The target was a diguanylate cyclase from an unclassified Acinetobacter, possibly a single domain of it.

Target sequence: MHERLKAKIAVAFIDIDCFKLYNDHYGHLEGDTALRLVAQKISSFFSRDSDIVARYGGEEFVIVSSLQNDAPPFIERAEKMRQAIYDLAIKHEKSKVSECVTVSLGVCTGVPPARSTPSLFTRKADAAMYQAKHLGGNNTVHTEF

Starting minibinder sequence: DIEEELKELKKEYNKYSVPSDDPEINKTQLKIFFLVFELSILIAQKDDNYKEPKKELKEKIEKLKKLVS

Backbone model:
Amino acid sequence: MHERLKAKIAVAFIDIDCFKLYNDHYGHLEGDTALRLVAQKISSFFSRDSDIVARYGGEEFVIVSSLQNDAPPFIERAEKMRQAIYDLAIKHEKSKVSECVTVSLGVCTGVPPARSTPSLFTRKADAAMYQAKHLGGNNTVHTEF
Amino acid sequence: DIEEELKELKKEYNKYSVPSDDPEINKTQLKIFFLVFELSILIAQKDDNYKEPKKELKEKIEKLKKLVS
Repeated sequence: MHERLKAKIAVAFIDIDCFKLYNDHYGHLEGDTALRLVAQKISSFFSRDSDIVARYGGEEFVIVSSLQNDAPPFIERAEKMRQAIYDLAIKHEKSKVSECVTVSLGVCTGVPPARSTPSLFTRKADAAMYQAKHLGGNNTVHTEF
Repeated sequence: DIEEELKELKKEYNKYSVPSDDPEINKTQLKIFFLVFELSILIAQKDDNYKEPKKELKEKIEKLKKLVS
């Protein structure tokens, strides 16, 4: 039996594109409904024992997962989740990104260096998410640690 | 085994992780998230200094249970 590889982790930051414009146009009740639908979809893709999901802010979500092998399966799952949110077809007439509600994701993966803290990974994932938004939104940017 | 123990604590949390507009519930869920995150880093590093974050995680899960009940 081969010795276990060093454990990698993945951190994803997820933000709903143009959500302030959504609430301004449709009102808070519609905003809460859209948020709930997005949250349910995120949870459905990241419900494994290796995953944990939380709401980070009003329109942001964060995921941490322990990776068994490599980053690609996590990235593929995150991409399927992003597409699934688009496929909900929640109308967003004021979005600068799409005709529907979309999310942008930043993903940071790697083996944690000695004495690292969550903040190191979250800063990298946050920067990747900002880049996803800069590239037009409804997108995933992946960076390695 | 800290890895198995963390998996069980995450399972426990997931029973109570329904999105909420209650600020105290949301704050507690996020605190639990970052404790799990910290423990995941320690496990990945093979660092045995997990006693305090594990204790705090158990305490926050119990707090969450009270808040949602």

All structures and outcomes here were computed from models of the binding interface, not measured.

## Step 1: F33->H

Binder F33, on helix 2, lay across the target's strands, touching I52, V53, A54, V62, I63 and V64. With F33->H, the design came out far behind the starting sequence in the prediction, and the start remained the running best. No reliable bound arrangement emerged. Histidine is smaller and more polar than phenylalanine, and probably made a poor cover for this hydrophobic patch.

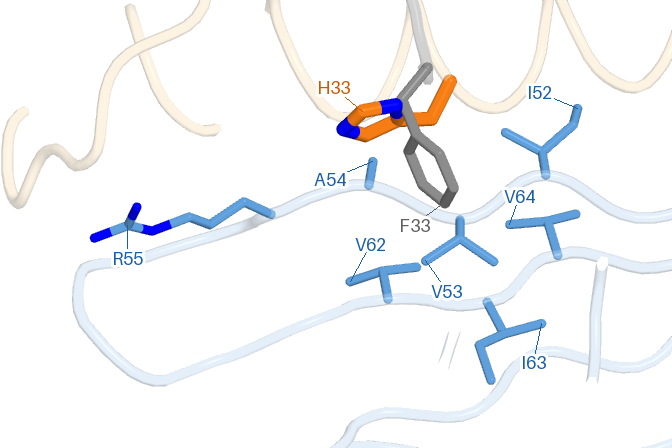
F33->H near target I52, V53, V62 and V64, with the old side chain gray, the new one orange and target residues blue. Each close-up shows one of several predicted models, with close polar atoms joined by dashes; the text counts only contacts that most of the models share.

## Step 2: F37->W

One turn along, F37->W enlarged a binder ring that sat among target I9, V11, V64, P118, F121 and T122. Predicted affinity was much lower, and the mutation was dropped. The binder could not be placed with confidence, perhaps because the indole was too large for this pocket between strands and helix.

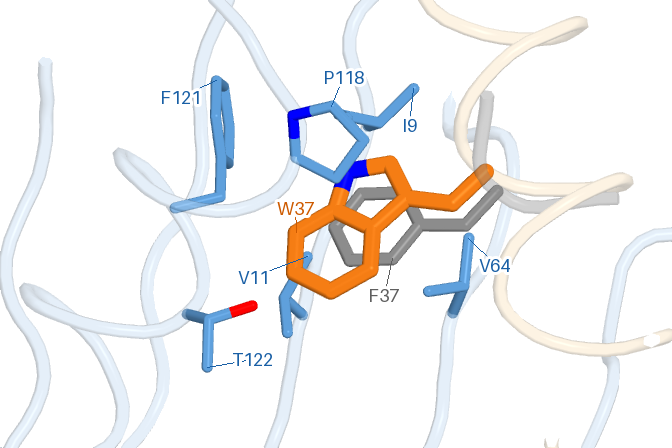
F37->W among target I9, V11, V64, P118, F121 and T122.

## Step 3: E3->I

Binder E3, on helix 1, formed a salt bridge with target R4. E3->I left predicted affinity about where it was and was not kept. The isoleucine found no lasting partner, which suggests that the bridge had contributed little, as is common for exposed ion pairs.

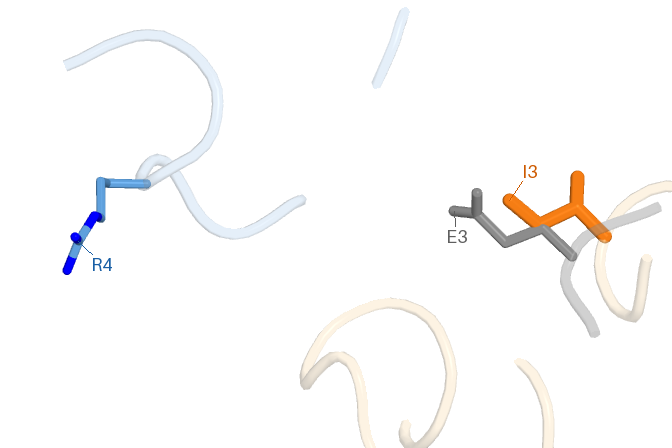
E3->I beside target R4.

## Step 4: A44->M + K46->Q

Binder A44, on helix 2, rested against target A7 and P112, while loop residue K46 had no consistent contact. A44->M + K46->Q came out roughly level in the prediction, so the running best stood. The methionine reached target K8, I9, S66 and P112, and the glutamine grazed R4. Nearby, binder I41 gained target F121 while binder F37 lost target T122, so packing may simply have been redistributed.

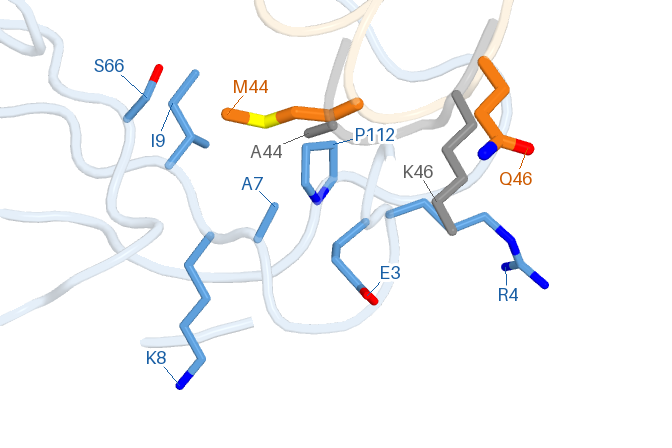
A44->M + K46->Q with target R4, A7, K8, I9, S66 and P112.

## Step 5: F37->Y

F37->Y added a hydroxyl to the binder ring enclosed by target I9, V11, V64, P118, F121 and T122. This was a far poorer predicted binder and was discarded. There was no dependable complex to inspect, but the pocket plausibly offered the hydroxyl neither room nor a suitable hydrogen-bond partner.

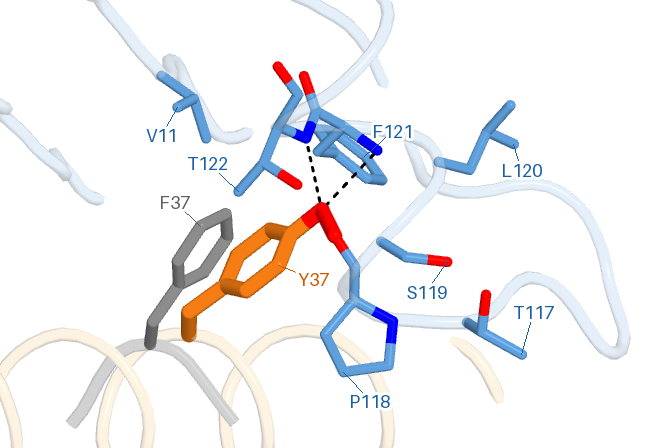
F37->Y near target V11, P118, F121 and T122.

## Step 6: P19->Y

P19->Y replaced a binder loop proline that only brushed target A39. The design came out ahead in the prediction and became the running best. The tyrosine lay against L35, R36 and A39 of a target helix, and both packed against and hydrogen-bonded to target R55. The gain likely came from covering surface the proline could not reach, since an aromatic ring suits leucine and the long stems of arginines.

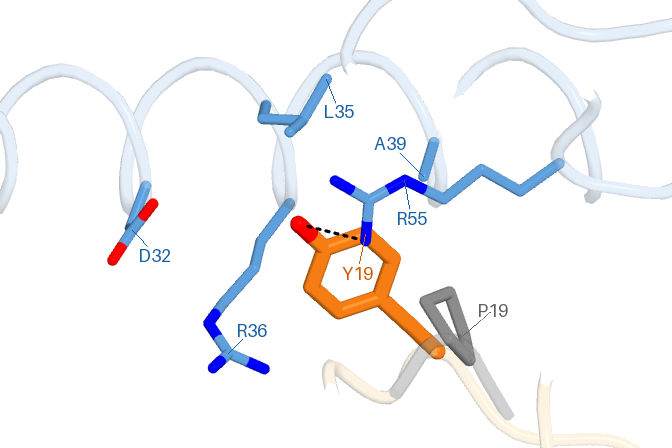
P19->Y with target L35, R36, A39 and R55.

## Step 7: D21->N

In the same loop, binder D21 made a salt bridge with target R55 but sat close to the like charge of target D32. D21->N gave higher predicted affinity and was carried forward. The asparagine hydrogen-bonded to both residues, and binder Y19 moved its hydrogen bond from target R55 to D32. A neutral amide probably relieved the repulsion while keeping a polar link to the arginine.

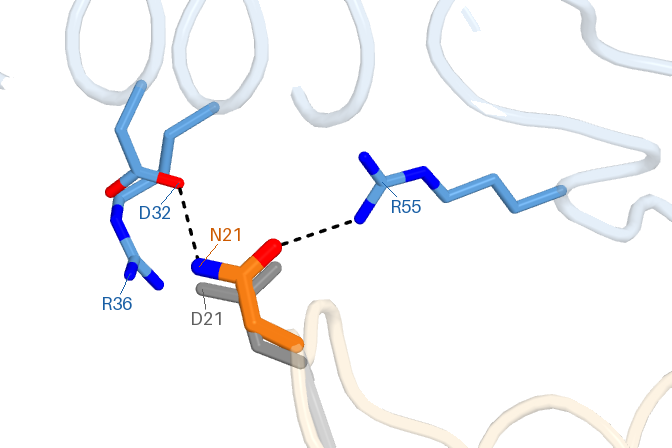
D21->N near target D32, R36 and R55.

## Step 8: F37->P

F37->P put proline in place of the binder ring contacting target V11, V64, P118, F121 and T122. The variant fell far behind the running best in the prediction and was set aside. Proline reached only target V64 and F121, and binder K10 lost its hydrogen bonds to target D49 and S50. The pocket was presumably underfilled, and proline, lacking a backbone NH, may also have disturbed helix 2.

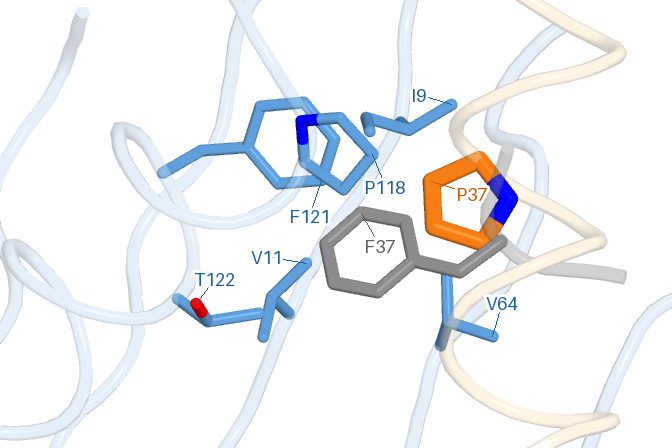
F37->P among target V11, V64, P118, F121 and T122.

## Step 9: I41->S + Q45->V

Binder I41 touched target I9, P112, T117 and P118, while binder Q45 met target A114 and hydrogen-bonded to S116 and the P113 backbone. I41->S + Q45->V made a poorer predicted binder, and neither mutation was kept. Serine retained only target P112, and valine only A114. Lost hydrophobic packing, lost hydrogen bonds or both could account for the decline.

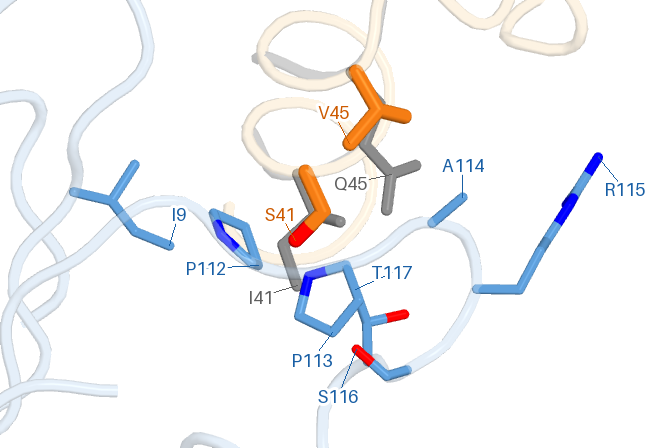
I41->S + Q45->V with target I9 and the loop from P112 to T117.

## Step 10: K10->Y + E38->K

Binder K10, on helix 1, donated hydrogen bonds to the backbone of target D49 and S50, and binder E38, on helix 2, skimmed target P118. After K10->Y + E38->K, predicted affinity was far lower, and the running best stood. The tyrosine lay against target D49 and I52 and bonded to the D51 backbone, while the new lysine still only skimmed P118. The altered hold on the target loop may have been costly, but the charge reversal could also have contributed.

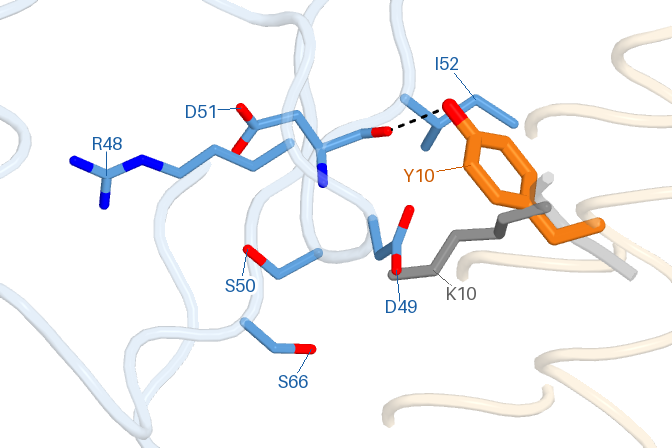
K10->Y beside target D49, S50, D51 and I52.

## Step 11: K10->R

K10->R changed the same binder lysine, with its bonds to the backbone of target D49 and S50. The prediction was essentially a tie, and lysine stayed. Arginine kept the bond to target D49 and leaned against S50, so either long, positive side chain seemed able to serve this loop.

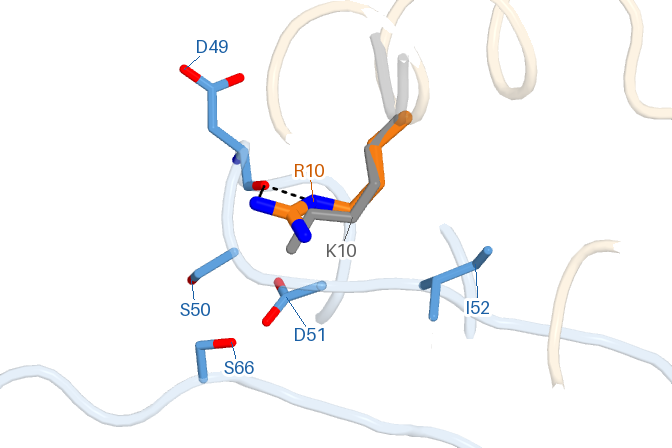
K10->R beside target D49, S50 and D51.

## Step 12: Y19->F + F33->Y

Binder Y19 contacted target L35, R36, A39 and R55 and hydrogen-bonded to D32, while binder F33 covered the target strands at I52 to A54 and V62 to V64. Y19->F + F33->Y was about as good a predicted binder as the running best and was not adopted.

F19 kept the tyrosine's partners except target D32. Y33 lost target V53 and A54 but hydrogen-bonded to T122, which binder F34 and F37 no longer touched. The six-membered rings may have mattered more than the hydroxyls, although opposing effects could have cancelled.

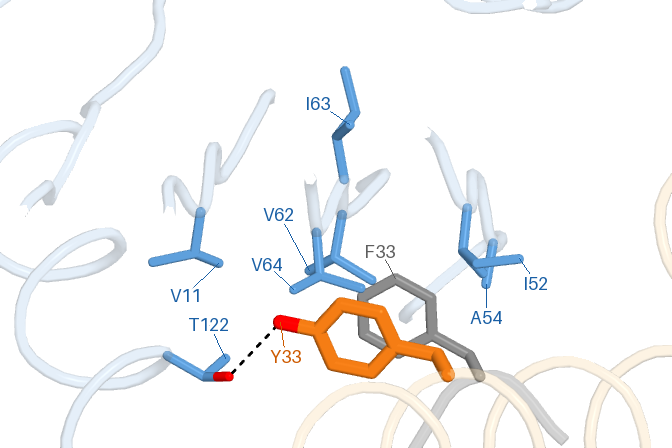
F33->Y with target I52, V62, I63, V64 and T122.

## Step 13: K11->R + Q45->E

Binder K11, on helix 1, rested on target D49, and binder Q45 engaged target P113, A114 and S116. K11->R + Q45->E came out behind in the prediction and was dropped. Yet the arginine gained a salt bridge with target D49, and the glutamate bonded to S116 and the backbone of R115 and S116. These contacts do not readily explain the result, though the lost bond to the target P113 backbone or the cost of desolvating new charged contacts might have mattered.

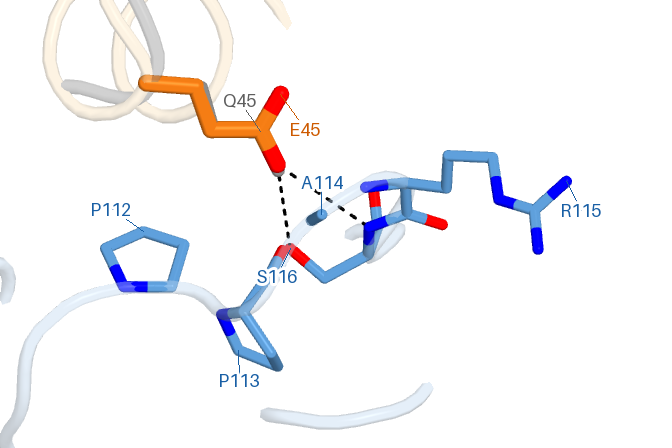
Q45->E along the target loop from P112 to S116.

## Step 14: K10->R + Y13->V

On helix 1, binder K10 bonded to the backbone of target D49 and S50, while binder Y13 lay against target I52 and bonded to the V53 backbone. K10->R + Y13->V was a better predicted binder and took over as the running best.

R10 contacted target D49 and S50, keeping the D49 backbone bond, and V13 hardly reached I52. Binder N14 gained hydrogen bonds to the backbone of target R48 and D51, and binder K7 met D49, although binder Y19 and N21 let go of target D32. Since K10->R alone had changed little, the gain probably required Y13->V, by itself or together with the arginine. A smaller side chain may have let helix 1 settle against the target loop.

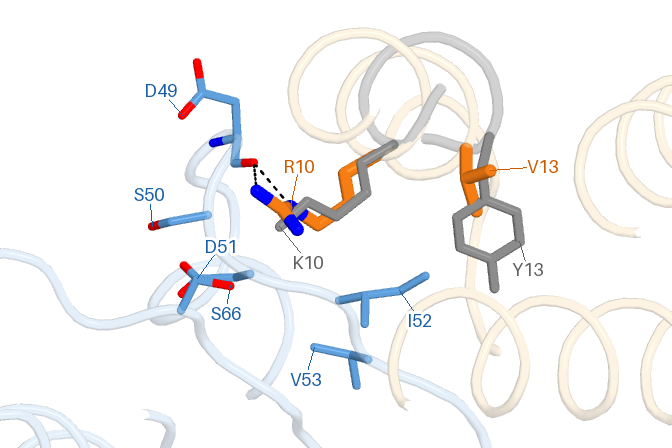
K10->R + Y13->V with target residues D49 to V53.

## Step 15: I41->R

I41->R replaced the binder isoleucine lying among target I9, P112, T117 and P118. Predicted affinity was lower, so isoleucine stayed. Arginine kept target P112 and bonded to the S116 backbone but gave up the other packing. As the serine variant had hinted, this site seemed to prefer a hydrophobic side chain.

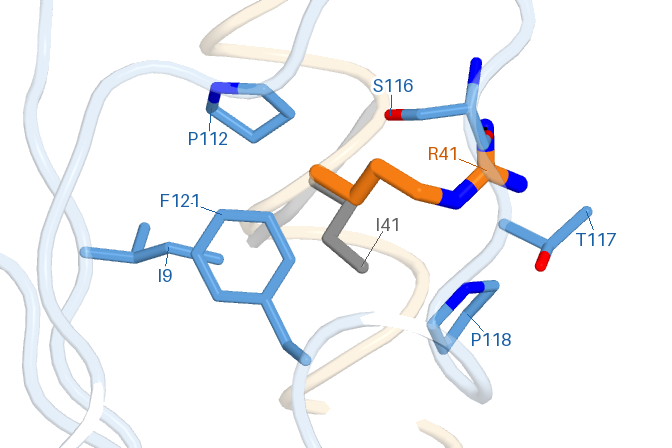
I41->R near target I9, P112, S116, T117 and P118.

## Step 16: Y19->R

In the running best, binder Y19 lay against target L35 and R36. Y19->R came out far behind in the prediction and was discarded. The arginine touched target R36 and A39 but lost L35, and its positive charge sat near that of R36. Repulsion and the loss of aromatic packing were the likely costs.

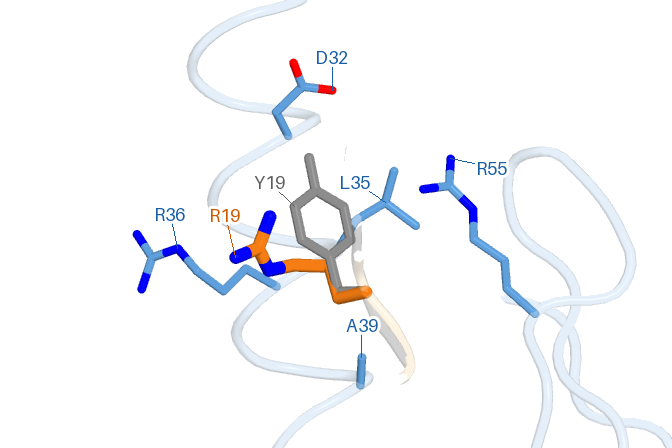
Y19->R with target L35, R36, A39 and R55.

## Step 17: L30->S

Binder L30, on helix 2, leaned against target Y56. L30->S produced a much poorer predicted binder and was not retained. Serine made no persistent contact, and binder V18 lost target V53. New polar contacts from binder R10 and K11 did not make up the difference, suggesting that hydrophobic cover of target Y56 mattered considerably. Serine may also have weakened the helix.

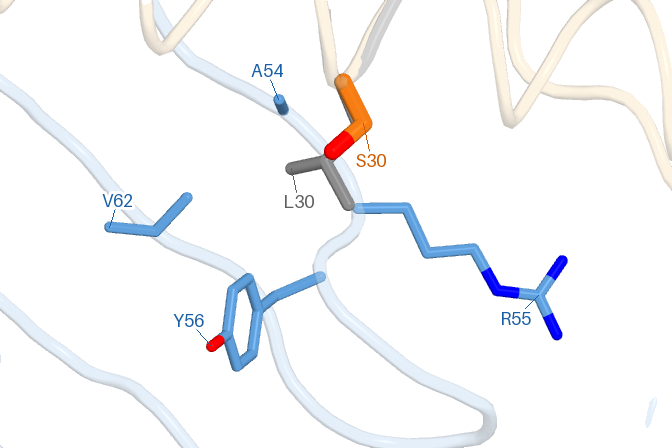
L30->S near target A54, R55, Y56 and V62.

## Step 18: Q45->M

Binder Q45 hydrogen-bonded to target S116 and the P113 backbone. With Q45->M, predicted affinity hardly moved, and glutamine stayed. Methionine rested against target P112 and A114 instead, so its packing apparently made up for the lost bonds.

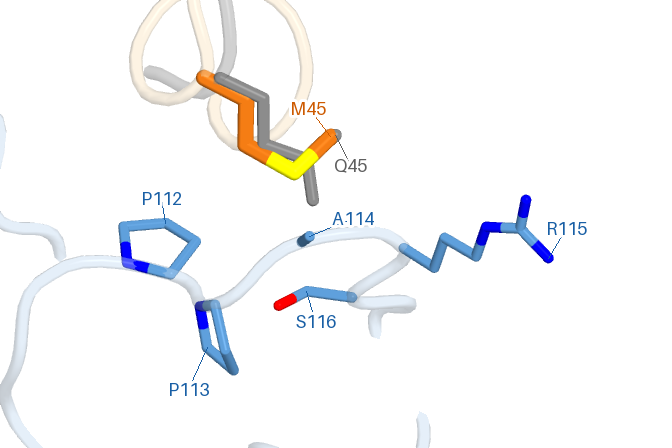
Q45->M with target P112, P113, A114 and S116.

## The final design

The best design came from step 14 and carried K10->R + Y13->V + P19->Y + D21->N. Its predicted affinity was far higher than that of the start, and its interface was modelled with confidence.

Final sequence: DIEEELKELRKEVNKYSVYSNDPEINKTQLKIFFLVFELSILIAQKDDNYKEPKKELKEKIEKLKKLVS

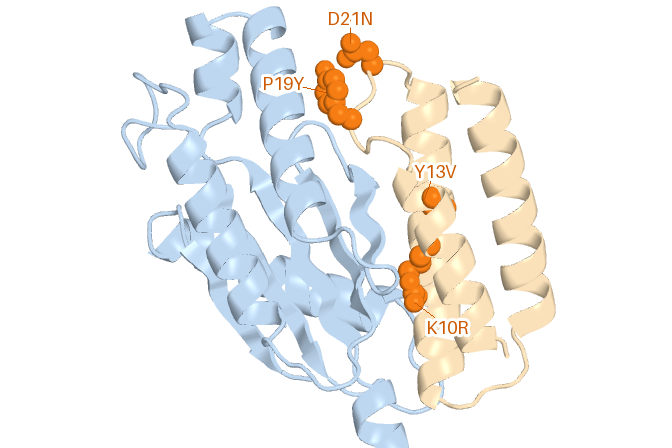
The whole final complex, with the target pale blue, the binder pale orange and side chains that differ from the start as orange spheres.

## What this target wants

The predictions favor a hydrophobic face on binder helix 2: L30 against target Y56, F33 across the strands, F37 in the pocket by target V11, V64 and F121, and I41 near target I9 and P112. Binder position 37 needed phenylalanine among the residues tried, with tryptophan, tyrosine and proline all far behind. Position 33 accepted tyrosine in a paired mutation, but not histidine. Polar replacements at 30 and 41 are best avoided.

The predicted gains lay around that core. In the binder loop, the models favor an aromatic ring at 19, avoiding positive charge beside target R36, and a neutral amide over an acid at 21, near target D32. On helix 1, they favor lysine or arginine at 10 and, at least alongside arginine, the smaller valine at 13, with binder N14 reaching the backbone of target R48 and D51. Binder positions 3, 44 and 46 tolerated the changes tried, as did 45 with methionine, but none of those changes raised predicted affinity.